Our target was a CopG family transcriptional regulator from Microbacterium, possibly just one domain of the protein.

Target sequence: MAAQQARRRGPQPRGDRVGVTMRVPGDHAETYKQRADDLGIPLSSWITLALAEHEGLPVPDYVQKEIRKASAEREAREREQEINMLDLPRSA

The site spanned helical segments and the loop between them, mixing hydrophobic and charged side chains. The binder was a nanobody, numbered sequentially along its chain.

Starting design: QVQLQESGGGLVQAGGSLRLSCAASGNIDIINIMGWYRQAPGKEREFVAGITFLRTYYADSVKGRFTISRDNAKNTVYLQMNSLKPEDTAVYYCAAGNIGGGPEYWGQGTQVTVSS

Computed backbone of the complex, before any changes:
């Protein structure tokens, strides 16, 4: 009982945050999603980034980490694909 | 603490091109804007170009000739300078900080000299 009751909750790596509900035009949402996908981050992180930049607020550390991690992972996958595409001529 | 290291400066003829680089290291998750300022002798340091995760910004005097870009995986920012003019001669400083807070961290600068 105590061990189950004392099971720690996971850390809050993204800090203390407040939920927000919104409705937007569907064609606008398609653009927002594409922008988030271009950076490789969740839609909510992209919205946070865009509003922080617009309002001159600090961008949260976790958003910056998400962007850099996504960029590094993309580069690693591209490098692997280039290596796998290298073939030697059969007649050599 | 964030350290900035510029490279790529030099001497070039008017109409020529140079590419500056700025590598950031240290606690880079506390900065979200990087860019370039320049200072000619006897003048105040002036903004040249800046880049956030979302967009780029340029001073009017360089718009169309200079292009700023970044490599998020390497935490490096580049300034491609084309169609250089003698008036572009200055020490170019890499700067970093947070949007709205102004530059907090500076490189040591790299000299760009454009001869006529």
């Amino acid at each position: 009982m105590a061990a189950q009751q004392a099971r720690r909750r996971g850390p809050q790596p993204r800090g203390d945050r407040v939920g927000v509900t919104m409705r937007v035009p569907g064609d606008h949402a398609e653009t927002y999603k594409q922008r988030a996908d271009d950076l490789g981050i969740p839609l909510s992180s992209w919205i946070t980034l865009a509003l922080a930049e617009h309002e001159g607020l600090p961008v949260p550390d976790y958003v910056q980490k998400e962007i850099r991690k996504a960029s590094a992972e993309r580069e690693a996958r591209e490098r692997e694909q280039e290596i796998n595409m290298l073939d030697l001529p059969r007649s050599a | 603490q964030v350290q900035l290291q510029e490279s790529g400066g030099g001497l070039v003829q008017a109409g020529g091109s140079l590419r500056l680089s700025c590598a950031a290291s240290g606690n880079i998750d506390i900065i979200n804007i990087m860019g370039w300022y320049r200072q000619a002798p006897g003048k105040e340091r002036e903004f040249v170009a800046g880049i956030t995760f979302l967009r780029t910004y340029y001073a009017d005097s360089v718009k169309g000739r200079f292009t700023i870009s970044r490599d998020n995986a390497k935490n490096t920012v580049y300034l491609q300078m084309n169609s250089l003019k003698p008036e572009d001669t200055a020490v170019y400083y890499c700067a970093a900080g947070n949007i709205g807070g102004g530059p907090e961290y500076w490189g040591q600068g790299t000299q760009v000299t454009v001869s006529s």

Every structure and outcome here came from a computer model's prediction of binding, and none was measured. Each mutant was built on, and compared with, the best design so far, which I'll call the parent.

We began with I28->V in the binder's CDR1, where isoleucine lay against the target's R68 and hydrogen-bonded to it through the backbone. Predicted binding was essentially unchanged, so the parent stayed. Valine kept both interactions, suggesting that the extra methyl group mattered little.

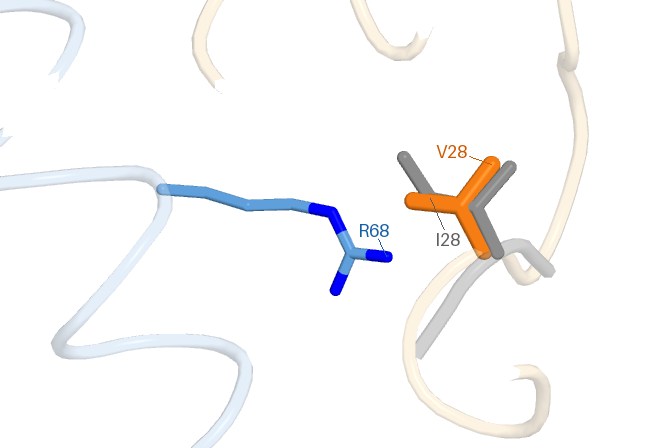
I28->V beside the target's R68, with the old side chain gray, the new one orange and target residues blue. These views use one predicted model apiece and draw its polar contacts as dashes; the text follows the consensus of the predictions, so the two can differ.

G101->D changed a CDR3 glycine that had no lasting contact with the target. This too left predicted binding about level, and was set aside. The aspartate found no partner either, although the backbone of the binder's L54 gained a hydrogen bond to the target's E53.

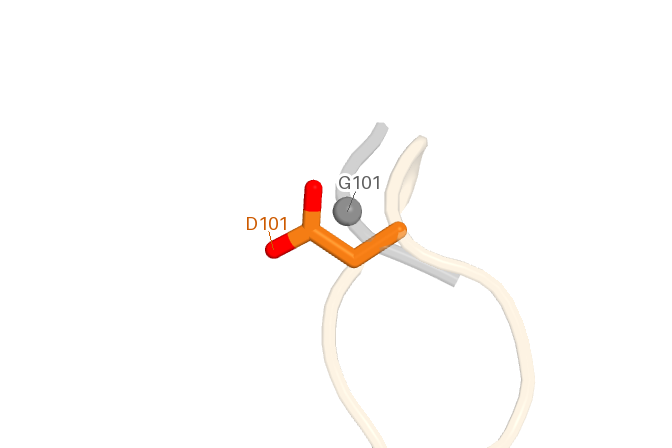
G101->D, with no target residue near enough to draw.

In CDR2, T52->Y replaced a threonine that touched and hydrogen-bonded to the target's E53. The mutation was predicted to impair binding. The model could not place this mutant reliably, but a plausible reading is that the large ring did not fit where a small hydroxyl side chain had.

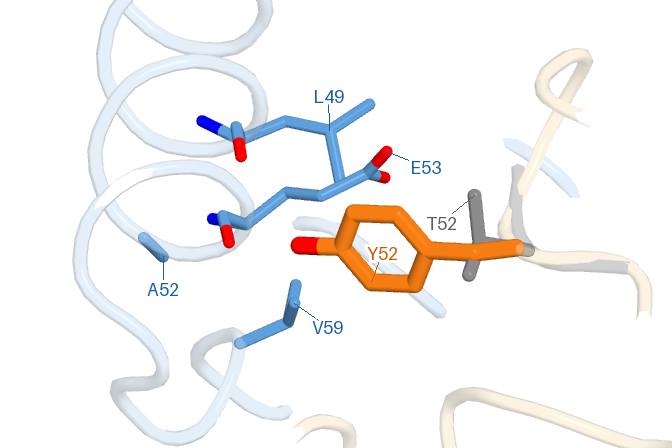
T52->Y laid onto the parent's pose, near the target's L49, A52, E53 and V59.

Next came I99->N in CDR3, where isoleucine rested against the target's E53. Predicted binding improved, and this mutant became the parent. Asparagine lay against the target's G56 and hydrogen-bonded to the backbone of L57. An amide probably suited the loop's exposed backbone better than a hydrocarbon had suited the glutamate.

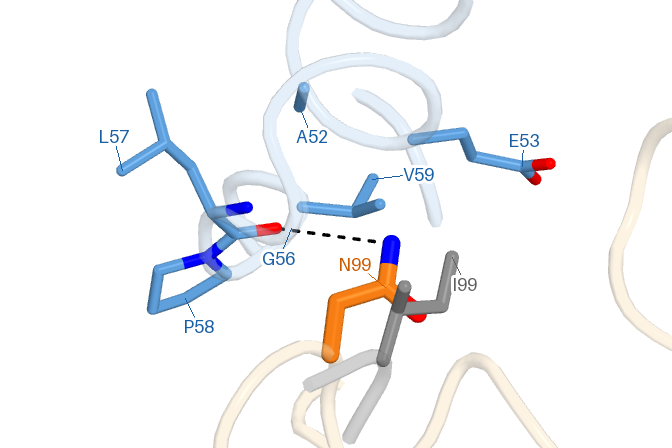
I99->N with the target's E53 and the loop from G56 to V59.

D29->R reversed a charge in CDR1. The aspartate had touched the target's D61 and K65, formed a salt bridge with R68, and bonded to Q64 through its backbone. The model predicted impaired binding. Arginine kept the backbone bond and paired with D61, but gave up K65 and R68. Those basic neighbours likely favored an acid here.

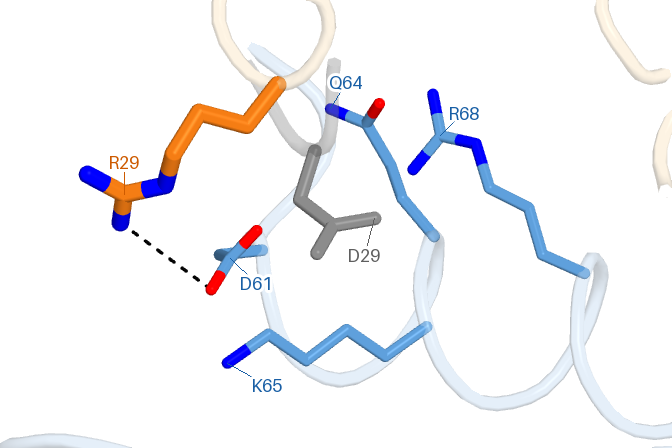
D29->R among the target's D61, Q64, K65 and R68.

F53->E and L54->R together put charges into CDR2. The binder's F53 had nestled against the target's L49, Q64 and I67, and its L54 against L49, A50 and E53. Binding was predicted to be greatly impaired, and no dependable pose emerged. Burying charges on this largely hydrophobic patch was probably costly, though the two effects could not be separated.

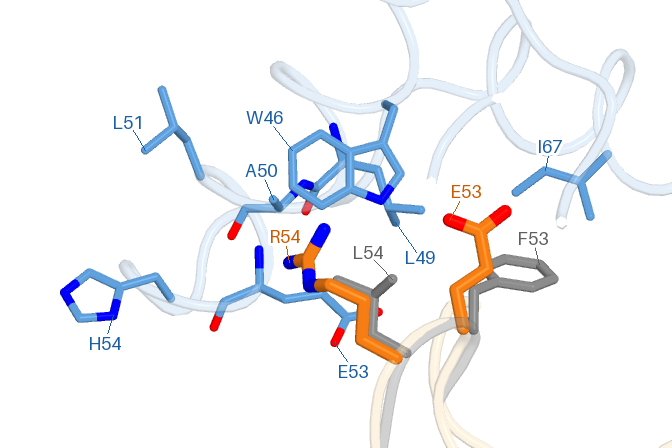
F53->E and L54->R laid onto the parent's pose, near the target's W46, L49, A50, E53 and I67.

Another pair was F53->L with N99->F, replacing the ring on the target's L49, Q64 and I67 and the amide beside G56 and L57. Again the prediction was for severely impaired binding. With no trustworthy pose, this mutant alone could not tell us which mutation was responsible.

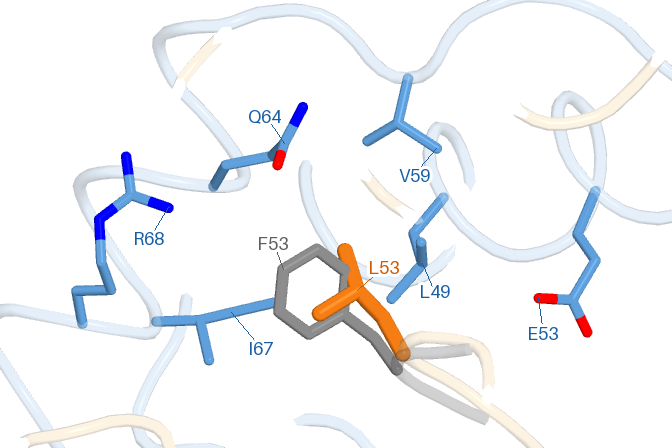
F53->L near the target's L49, V59, Q64 and I67.

F53->L was then tested alone, at that same patch. By itself it was predicted to impair binding sharply, enough to account for the preceding result. Leucine still reached the target's L49, Q64 and I67, and added a backbone hydrogen bond to E53. The contacts therefore did not explain the loss; perhaps a broad, flat ring filled the space better.

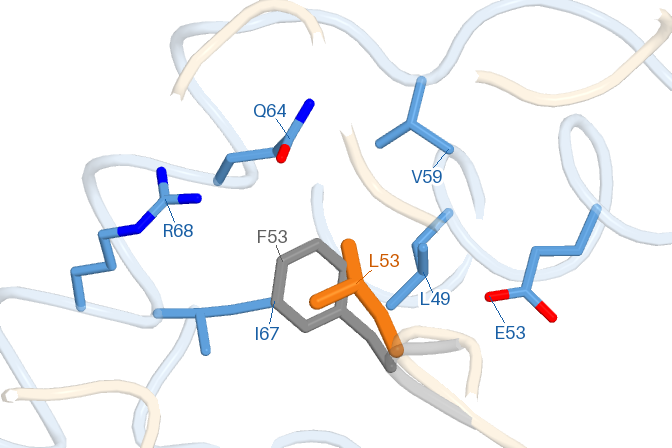
F53->L alone, with the target's L49, E53, Q64 and I67.

N32->F and N98->Y swapped two asparagines for aromatics. The binder's N32 had touched the target's V59, and its N98 the target's P58. Predicted binding fell steeply. Phenylalanine reached V59 and E53, but tyrosine made no stable contact, and the binder's D29 lost touch with D61 and K65. Either ring may have been too bulky beside the loop.

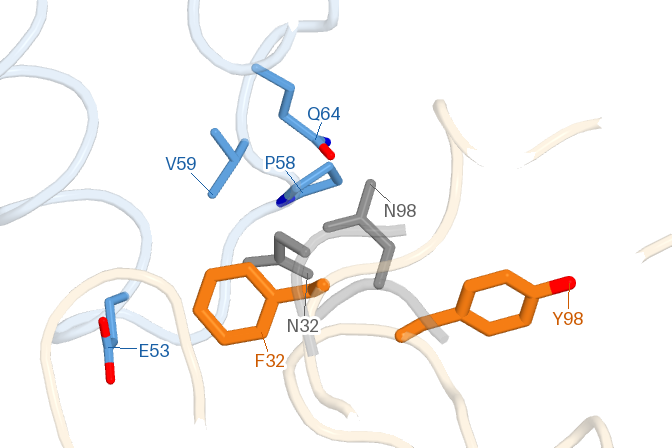
N32->F and N98->Y near the target's E53, P58, V59 and Q64.

I28->E with L54->Q replaced the isoleucine on the target's R68 and the leucine on L49, A50 and E53. The pair was predicted to impair binding. Glutamate kept the backbone bond to R68 but neither packed against it nor formed a salt bridge. Glutamine hydrogen-bonded to the target's W46 but left A50. Lost hydrophobic contact at either position could have been the cause.

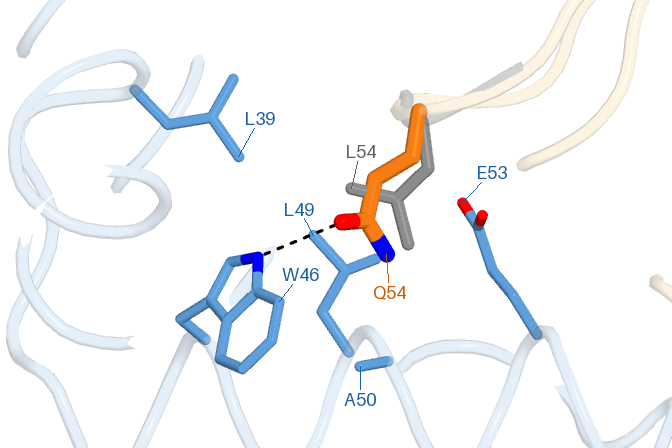
L54->Q with the target's W46, L49, A50 and E53.

I31->L and N98->T came next. The binder's I31 had bonded through its backbone to the target's R68, while N98 lay on P58. Here the model also predicted impaired binding. The backbone bond at position 31 moved to the target's Q64, and threonine lost P58, so either shift might have mattered.

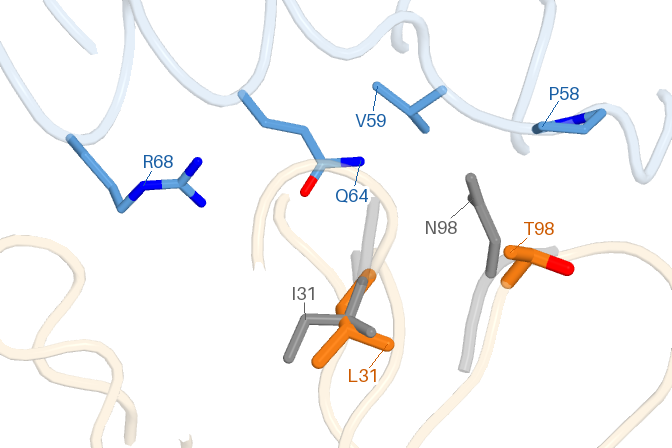
I31->L and N98->T near the target's P58, V59, Q64 and R68.

N32->D and G100->Q changed the asparagine on the target's V59 and a glycine that only grazed G56. Together they were predicted to improve binding, and both entered the parent. Aspartate touched P58 and V59 and hydrogen-bonded to Q64 and the V59 backbone, while glutamine lay against P58. A fuller grip on the loop probably helped, though neither mutation could be credited alone.

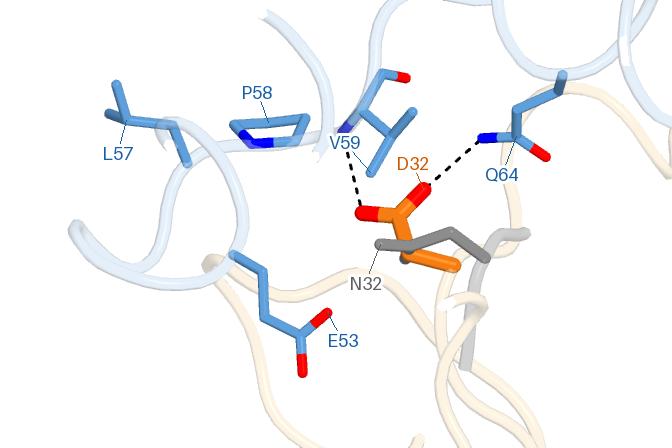
N32->D with the target's P58, V59 and Q64.

D32->S with N99->Y then altered that aspartate and the asparagine bonded to the target's L57 backbone. Predicted binding held about steady, and the parent was retained. Both positions lost their hydrogen bonds, but serine still touched V59 and tyrosine lay on G56 and L57. The binder's N98 now touched P58 and bonded to the V59 backbone, which may have compensated.

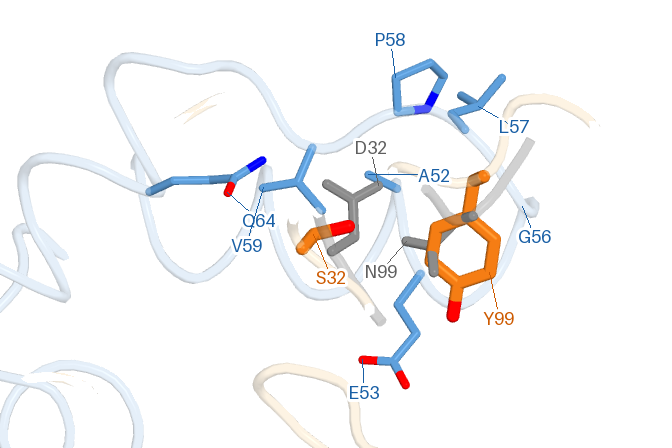
D32->S and N99->Y along the target's loop from G56 to V59.

I33->A trimmed a CDR1 residue with no persistent target contact. The model predicted improved binding, making this the new parent. Alanine made no contact either, but the binder's F53 gained the target's V59 and a backbone bond to E53, and N98 settled on P58. The effect was presumably indirect, with the smaller side chain letting nearby loops adjust.

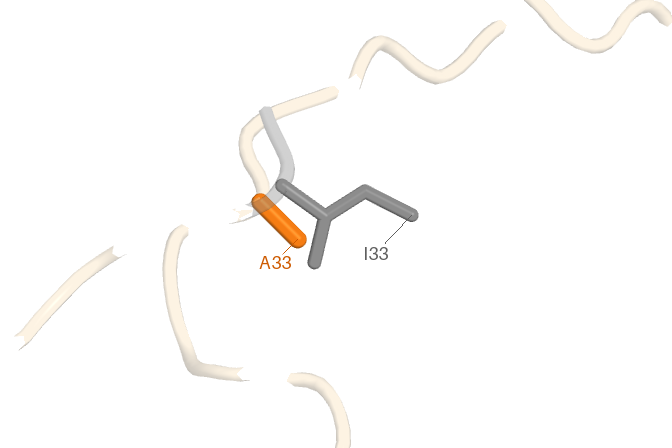
I33->A, with no target residue within drawing range.

F53->Y added a hydroxyl to the ring that now sat among the target's L49, V59, Q64 and I67. It was predicted to impair binding. Tyrosine kept those contacts and even added hydrogen bonds to Q64 and R68. Perhaps these did not repay the cost of fitting a hydroxyl and stripping away its water.

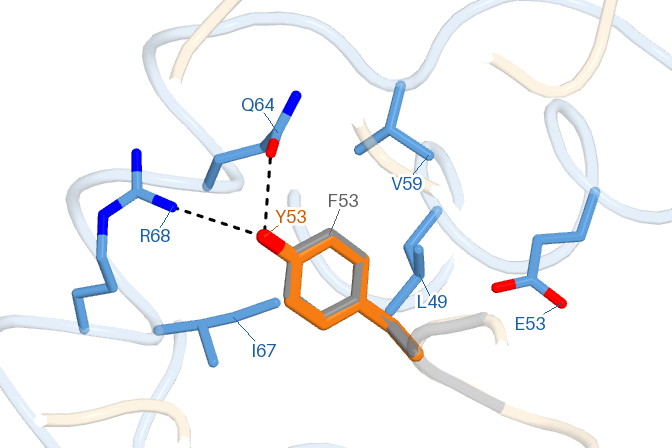
F53->Y among the target's L49, V59, Q64, I67 and R68.

I30->H was combined with L54->Q. The binder's I30 had merely brushed the target's Q64, while L54 covered L49, A50 and E53. A large impairment of binding was predicted. Histidine stayed peripheral, and glutamine again gained W46 and lost A50. That repetition cast suspicion on losing the leucine, although L54->Q was never tested alone.

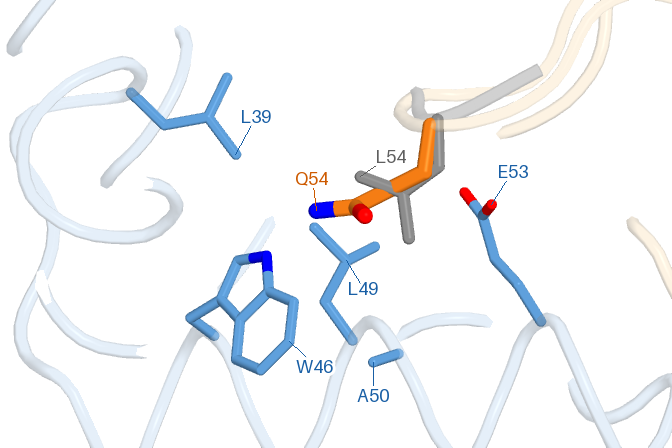
L54->Q near the target's L39, W46, L49, A50 and E53.

F53->Y was also paired with P103->M, changing the ring on the hydrophobic patch and a CDR3 proline without steady contact. This combination was predicted to impair binding. Methionine stayed off the target, tyrosine again hydrogen-bonded to Q64, and the binder's I28 lost its backbone bond to R68. The result was consistent with the tyrosine's effect alone.

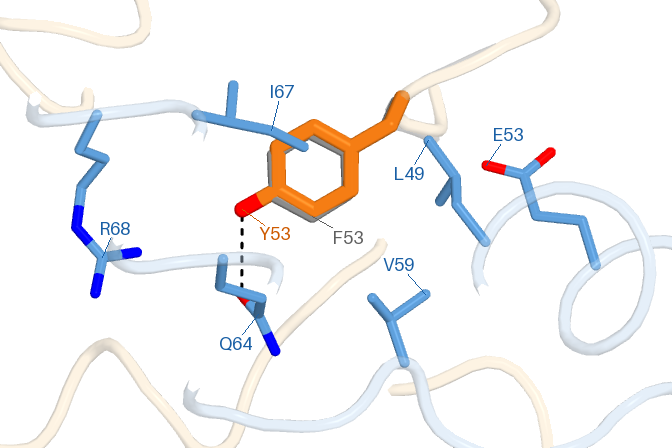
F53->Y with the target's L49, V59, Q64 and I67.

The best design overall thus carried I99->N, N32->D, G100->Q and I33->A. It was predicted to bind far better than the start, though confidence in its interface was only moderate.

Final design: QVQLQESGGGLVQAGGSLRLSCAASGNIDIIDAMGWYRQAPGKEREFVAGITFLRTYYADSVKGRFTISRDNAKNTVYLQMNSLKPEDTAVYYCAAGNNQGGPEYWGQGTQVTVSS

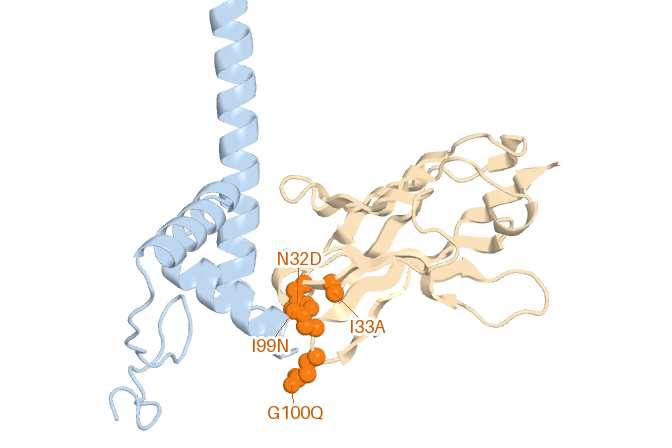
The final complex, with the target pale blue, the binder pale orange and the mutated side chains as orange spheres.

So what did this target want? At the patch around its L49, A50 and I67, the predictions favored phenylalanine at binder position 53 and, less certainly, leucine at 54. Position 52 did better with a small threonine beside the target's E53. Near the target's K65 and R68, they favored an acid at binder position 29 and accepted isoleucine or valine at 28.

Along the target's loop from G56 to V59, the favored arrangement was aspartate at binder position 32, asparagines at 98 and 99 and glutamine at 100, although serine at 32 with tyrosine at 99 did about as well. Just off the interface, alanine was preferred at 33.

The predictions argued against tyrosine at 52, arginine at 29, and charges in the 53 and 54 pair. Above all, they disfavored replacing the binder's F53, even when the substitute offered extra hydrogen bonds.